The target is the bacterial transcription elongation factor GreAB, possibly a single domain of it.

Target sequence: MSTMTSNRTIYITKADMTRLRSLIESMKSSREDLKTLRAELDQAQVVTAEELPEDVISMNSKASLRDLETDELMVYTLVFPAKANIDEGMISVLAPIGTAMLGRKVGDEFAWQIPAGTVRLKVENVLYQPEAAGHFNL

Starting nanobody, numbered sequentially along the chain: QVKLEESGGGLVQAGGSLRLSCAASGRTSNIHLTGWFRQTPGKERELVAAITSFKGITHYADSVKGRFTISRDNAKSTVYLQMNSLKPEDTAVYYCAALDLIRMEYYWGPGTQVTVSS

This is the structural model for those sequences.
Amino acid sequence: MSTMTSNRTIYITKADMTRLRSLIESMKSSREDLKTLRAELDQAQVVTAEELPEDVISMNSKASLRDLETDELMVYTLVFPAKANIDEGMISVLAPIGTAMLGRKVGDEFAWQIPAGTVRLKVENVLYQPEAAGHFNL
Amino acid sequence: QVKLEESGGGLVQAGGSLRLSCAASGRTSNIHLTGWFRQTPGKERELVAAITSFKGITHYADSVKGRFTISRDNAKSTVYLQMNSLKPEDTAVYYCAALDLIRMEYYWGPGTQVTVSS
């Protein structure tokens, strides 16, 4: 696995941070796949739900991503692992693409190096953000 | 999970042709691209060709451009590699691979031997 980031600090609400830290603590601390998520959380700017910009992908947000090489559009909902359902586009925050989405805003790009070249994705739109909709019990 | 099964390998004379097939079964909805890699003993696997799942955009290694063609039959969930003008240096085990965009990992087939005799 590899991931690429912008140099931008991500935004995460206090509520999401608490739940994400609890999730990570419930798992083996030595898991290599959690290193990226931990690093993102350690660097994140923690905000209240009211402070969170509407164009930021929070937990339970639905966002569209554009593949910049193929022009494909994908729509994913970022969820905690218990609600993951790949066939319905519900992507665990623990999956590499989910970790990359967390806290990013419209216009942010990420890339991965793979044997067939580079996968480049851009956040095109945030279609649903719980905080913006007043939905705090998710 | 996705399972991949290659077929169509074998022995062929230099200048000849083979068509490899890679049939996918299982959960294929999150596959971003499917490709062919090849490996000779003592070397790392190298990409030969790839095709994206949605728009069918293709990529080829320089060593095979103009000789190999990758294509896809969505109705059969199968990706093909047409190999023309084969050379002895094309001799390798050819692996089908499918990229899971969500996990950013490849699923691999067991491989099929292609041997090009001079």

All structures and binding effects here are computed estimates, and none has been tested by experiment.

Problem: Would a design with arginine in place of the binder's His32, in CDR1, be predicted to bind better or worse than the starting nanobody?

Solution: Better, and it becomes the parent sequence. Histidine hydrogen-bonds to the target's Asp67 and Glu72, whereas arginine only grazes Glu72, and the binder's Asn30 loses touch with target Ile86. These contacts do not explain the gain, although a positive charge plausibly suits such acidic neighbours.

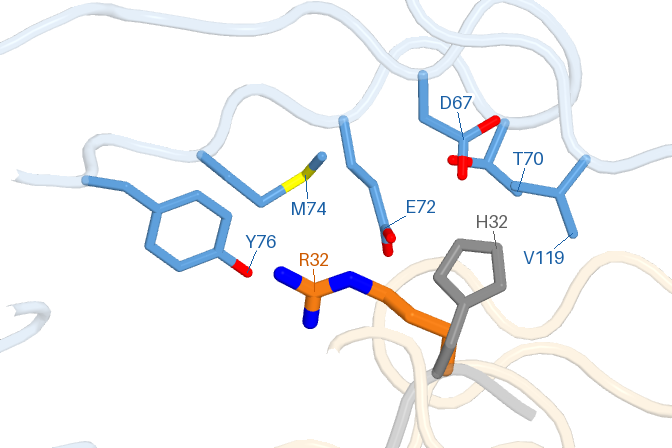
Arginine (orange) in place of His32 (gray), with target residues in blue, including Asp67, Glu72 and Val119. Only one of the repeated predictions is pictured each time, with dashes for its possible hydrogen bonds; only those that persist from model to model count as bonds in the text.

Problem: How would you characterise the predicted binding with glutamate in place of Leu33, also in CDR1?

Solution: Improved, so this edit is carried forward too. Leucine has no lasting contact with the target. Glutamate lies against the target loop of Ile114, Pro115 and Ala116 and hydrogen-bonds to the Ala116 backbone, which a hydrocarbon side chain cannot do. The pose shifts: the binder's Arg32 gains a salt bridge to Glu72 and contact with Val119, while its Thr52 and Ile57 leave target Thr70. The benefit may come from both the new bond and the repositioning.

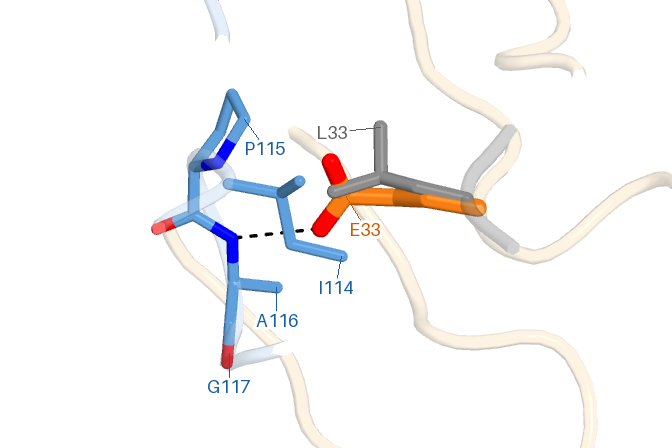
Glutamate in place of Leu33 near target Ile114, Pro115 and Ala116, with the old binder laid onto the new pose.

Problem: Is valine in place of Ile51, in CDR2, expected to enhance affinity, reduce it or be neutral?

Solution: Neutral in the prediction, so the parent sequence stands. Both side chains merely brush the target's Ala116, and isoleucine's extra carbon seems to add little.

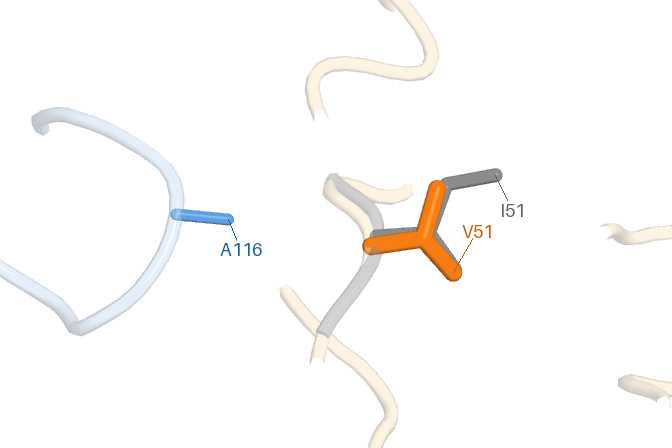
Valine in place of Ile51, beside target Ala116.

Problem: What does serine in place of Arg32 do to the modelled strength of the complex?

Solution: It weakens it greatly, and arginine stays. In the parent sequence, Arg32 forms salt bridges with Asp67 and Glu72 and rests against Val119, all on target strands. With serine, the model finds no reliable placement for the binder. A short, uncharged side chain presumably can neither reach the acids nor balance their charge.

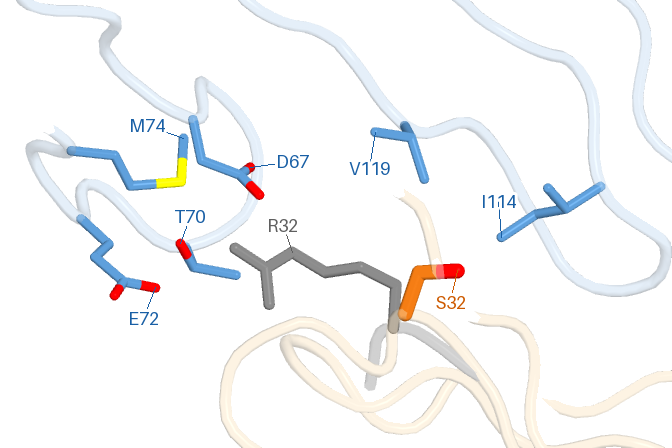
Serine in place of Arg32 near target Asp67, Glu72 and Val119, with the variant laid onto the earlier design's pose.

Problem: Should valine in place of Ile57, in CDR2, be avoided?

Solution: Not necessarily; predicted binding is about the same, though the edit is not kept. In this pose either residue only skims the target's Ala116, so shortening the side chain gives up little.

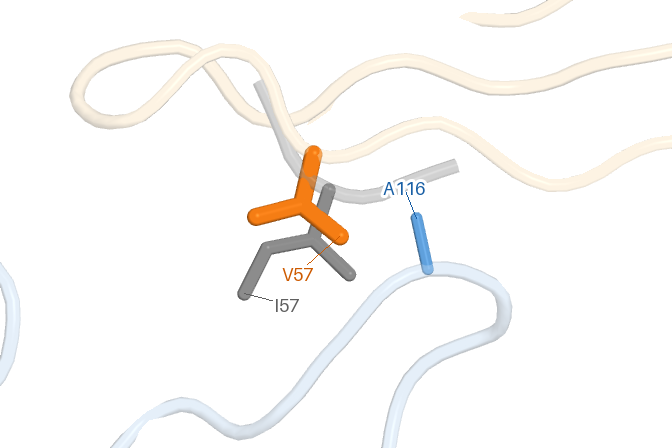
Valine in place of Ile57, next to target Ala116.

Problem: Would serine in place of Thr58, in CDR2, be expected to bind better or worse than the parent sequence?

Solution: Neither; the prediction is about the same, and threonine remains. Both residues have only marginal contact with target Ala116. The binder's Leu99 picks up a contact with target Met1, to no evident benefit.

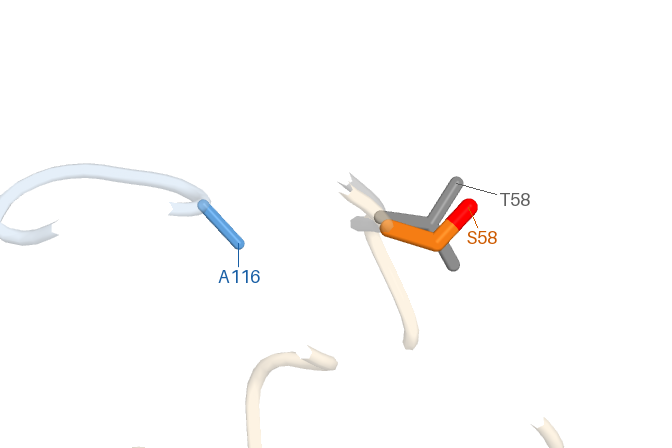
Serine in place of Thr58, with target Ala116.

Problem: How would you describe the computed binding with valine in place of Arg103, in CDR3?

Solution: Essentially unchanged, and the parent sequence is retained. Arginine and valine each just graze Pro96, in a helical part of the target. Arginine's length and positive charge appear to offer no net advantage here.

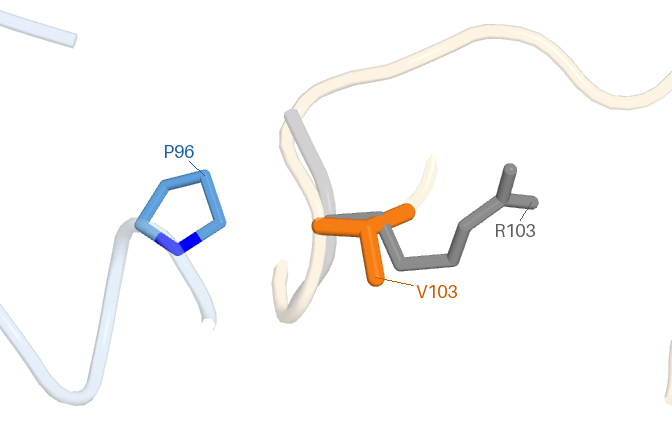
Valine in place of Arg103, near target Pro96.

Problem: Does threonine in place of Arg32 count as enhancing, reducing or neutral for predicted affinity?

Solution: Strongly reducing, so it is dropped. Arginine's salt bridges to target Asp67 and Glu72 and its contact with Val119 give way to a complex that cannot be modelled with confidence. Threonine adds a methyl group to serine's shape, but probably remains too short and still lacks a charge.

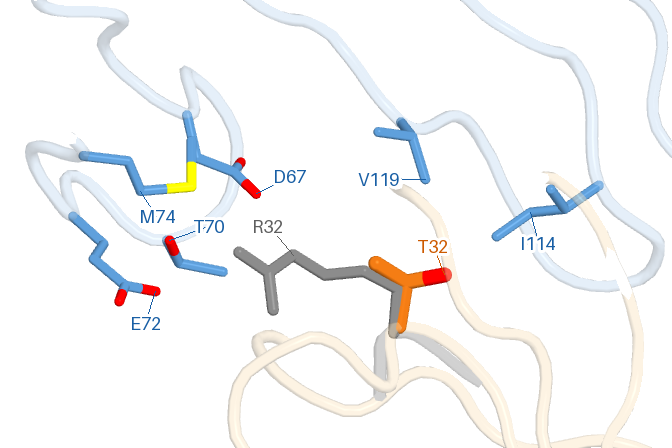
Threonine in place of Arg32 near target Asp67, Glu72 and Val119, with the variant superimposed on the earlier design's pose.

Problem: How does glutamine in place of Phe54, in CDR2, affect the computed strength of the complex?

Solution: It does nothing notable, and phenylalanine stays. Glutamine sits against the target's loop residue Thr70 just as the ring does, suggesting that this contact does not need an aromatic group. The binder's Leu99 again gains contact with target Met1.

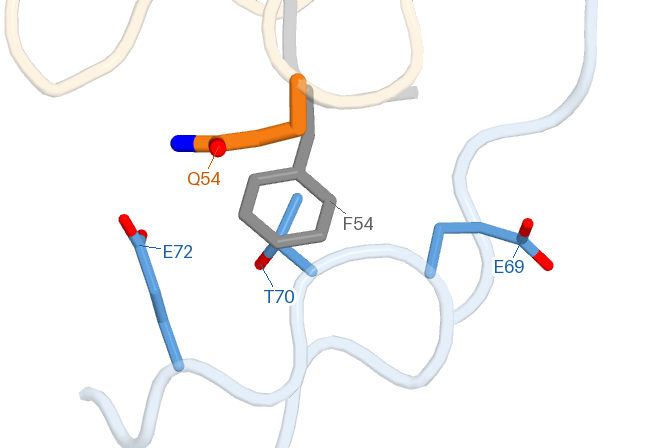
Glutamine in place of Phe54, alongside target Glu69, Thr70 and Glu72.

Problem: Is methionine in place of Arg32 an edit to avoid?

Solution: Yes, predicted binding drops sharply, and arginine is kept. Once again the binder has no dependable pose. Methionine is long and flexible and could in principle cover target Val119, but it cannot form salt bridges with Asp67 and Glu72. Taken with serine and threonine, this suggests that length is not enough, and that the position needs a partner for the acids.

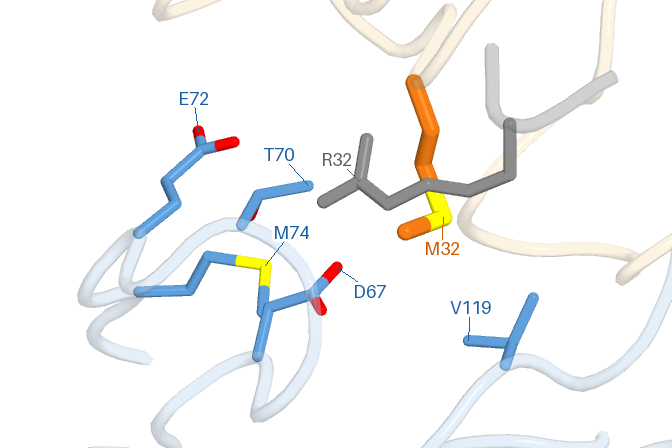
Methionine in place of Arg32, among target Asp67, Glu72, Met74 and Val119.

Problem: Would valine in place of Glu33 give better or worse predicted binding than the parent sequence?

Solution: Worse, so glutamate remains. Like the original leucine, valine makes no persistent target contact, forfeiting the fit against Ile114, Pro115 and Ala116 and the hydrogen bond to the Ala116 backbone. The pose shifts, and the binder's Arg32 loses its salt bridge to Glu72. New contacts, such as binder Phe37 with Pro115 and binder Thr52 with Thr70, apparently do not compensate.

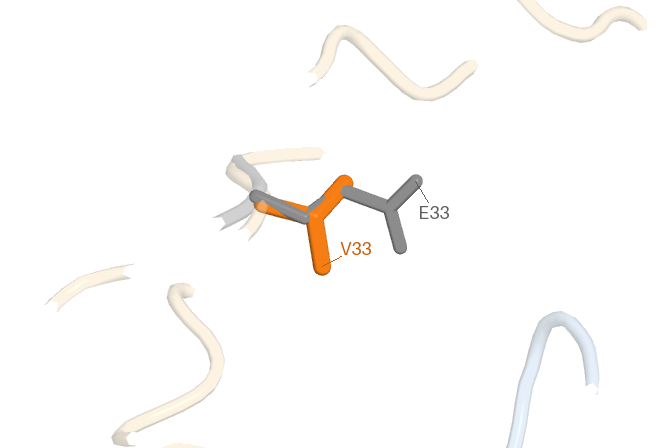
Valine in place of Glu33, with the old binder laid onto the new pose and no target residue close enough to draw.

Problem: How would you characterise the modelled binding with threonine in place of Ile102, in CDR3?

Solution: Severely impaired, and the edit is discarded. Isoleucine nestles among the target's Tyr76, Ile86, Ile91 and Ile97, and its backbone hydrogen-bonds to that of Ile97. Threonine only brushes this patch, and the backbone bond disappears. A smaller, polar side chain probably fills the hydrophobic site too poorly to hold the loop in position.

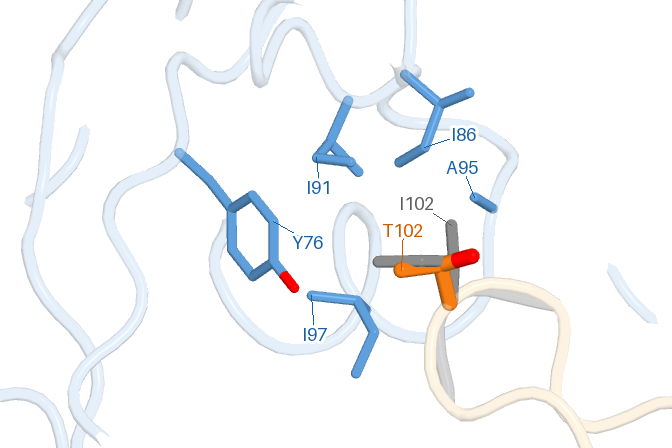
Threonine in place of Ile102, among target Tyr76, Ile86, Ile91 and Ile97.

Problem: Is histidine in place of Tyr106, in CDR3, predicted to be affinity-enhancing, affinity-reducing or affinity-neutral?

Solution: Affinity-neutral in the model, leaving the parent sequence as it is. Tyrosine makes only glancing contact with target Met1 and Pro115, and the smaller histidine makes none that lasts. There seems to be little to lose here in this pose.

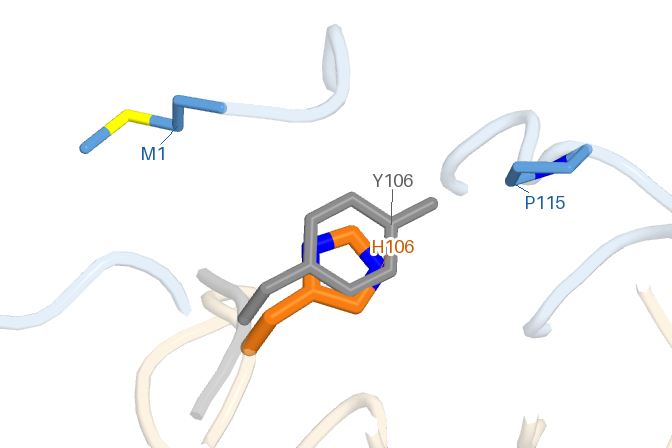
Histidine in place of Tyr106, near target Met1 and Pro115.

Problem: What does glutamate in place of Arg103 do to the predicted strength of the complex?

Solution: It strengthens it greatly, and this design becomes the parent sequence. The local contacts do not explain why: arginine grazes target Pro96, and glutamate merely grazes Ala95 and Pro96. Elsewhere, the binder's Asn30, Phe37 and Leu47 gain contact with target Ile86, Pro115 and Ala116, respectively. Meanwhile Arg32 gives up its salt bridge to Glu72, and Glu33 draws away from Ile114 and Pro115. Since valine makes no difference, removing the positive charge seems insufficient. The negative charge may act at a distance or influence the shape of CDR3.

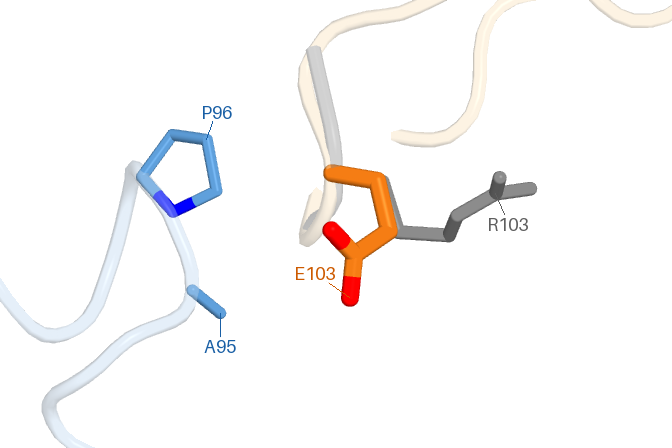
Glutamate in place of Arg103, beside target Ala95 and Pro96.

Problem: Should alanine in place of Glu103 be avoided?

Solution: Yes, predicted binding falls steeply, and glutamate is kept. Alanine still skims target Pro96 but no longer Ala95. The wider changes also reverse: the binder's Asn30, Phe37 and Leu47 lose their new contacts, while Arg32 and Glu33 recover their old ones. This supports the inference that glutamate itself matters, although no direct bond accounts for its effect.

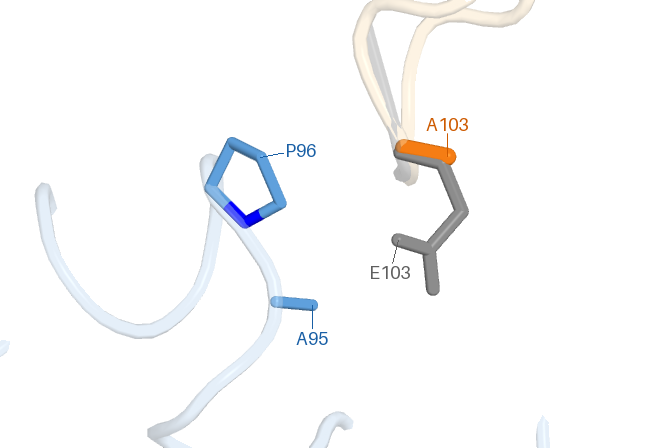
Alanine in place of Glu103, with target Ala95 and Pro96.

The best design overall carries arginine in place of His32, glutamate in place of Leu33 and glutamate in place of Arg103. It is predicted to bind far better than the starting nanobody, with a confidently modelled interface.

Final sequence: QVKLEESGGGLVQAGGSLRLSCAASGRTSNIRETGWFRQTPGKERELVAAITSFKGITHYADSVKGRFTISRDNAKSTVYLQMNSLKPEDTAVYYCAALDLIEMEYYWGPGTQVTVSS

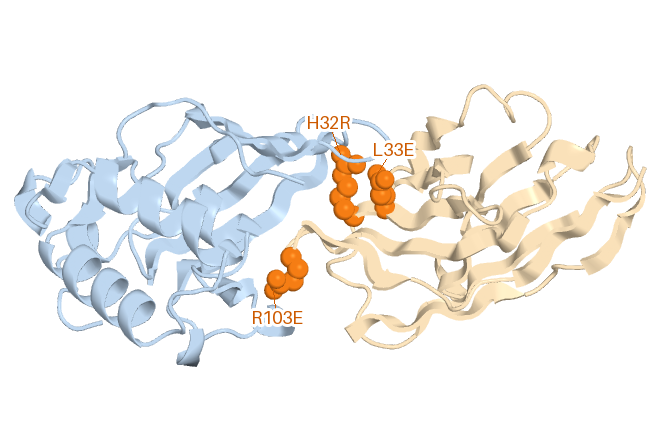
The whole final complex, with the target pale blue, the binder pale orange and the side chains that differ from the start as orange spheres.

What, then, does this target want from a binder? The predictions favor a long, positive side chain at position 32, where arginine pairs with target Asp67 and lies against Val119. They also favor a substantial hydrophobic residue at 102, where isoleucine fits against target Ile86, Ile91 and Ile97 and bonds to the Ile97 backbone. Glutamate is preferred at 33 and 103, although neither is among the main direct contacts in the final model.

Around these positions, the binder's Arg27 and Lys55 pair with target Asp87 and Asp71. Its Leu99, Leu101 and Met104 cover hydrophobic surface including target Ile114, Met74 and Trp112, while framework residues Phe37 and Leu47 meet the Pro115 loop. None of these is tested by an edit. Positions 51, 54, 57, 58 and 106 tolerate the replacements tried, with no predicted gain.

The predictions argue against serine, threonine or methionine at 32, leucine or valine at 33, a small polar residue like threonine at 102, and trading away the glutamate at 103.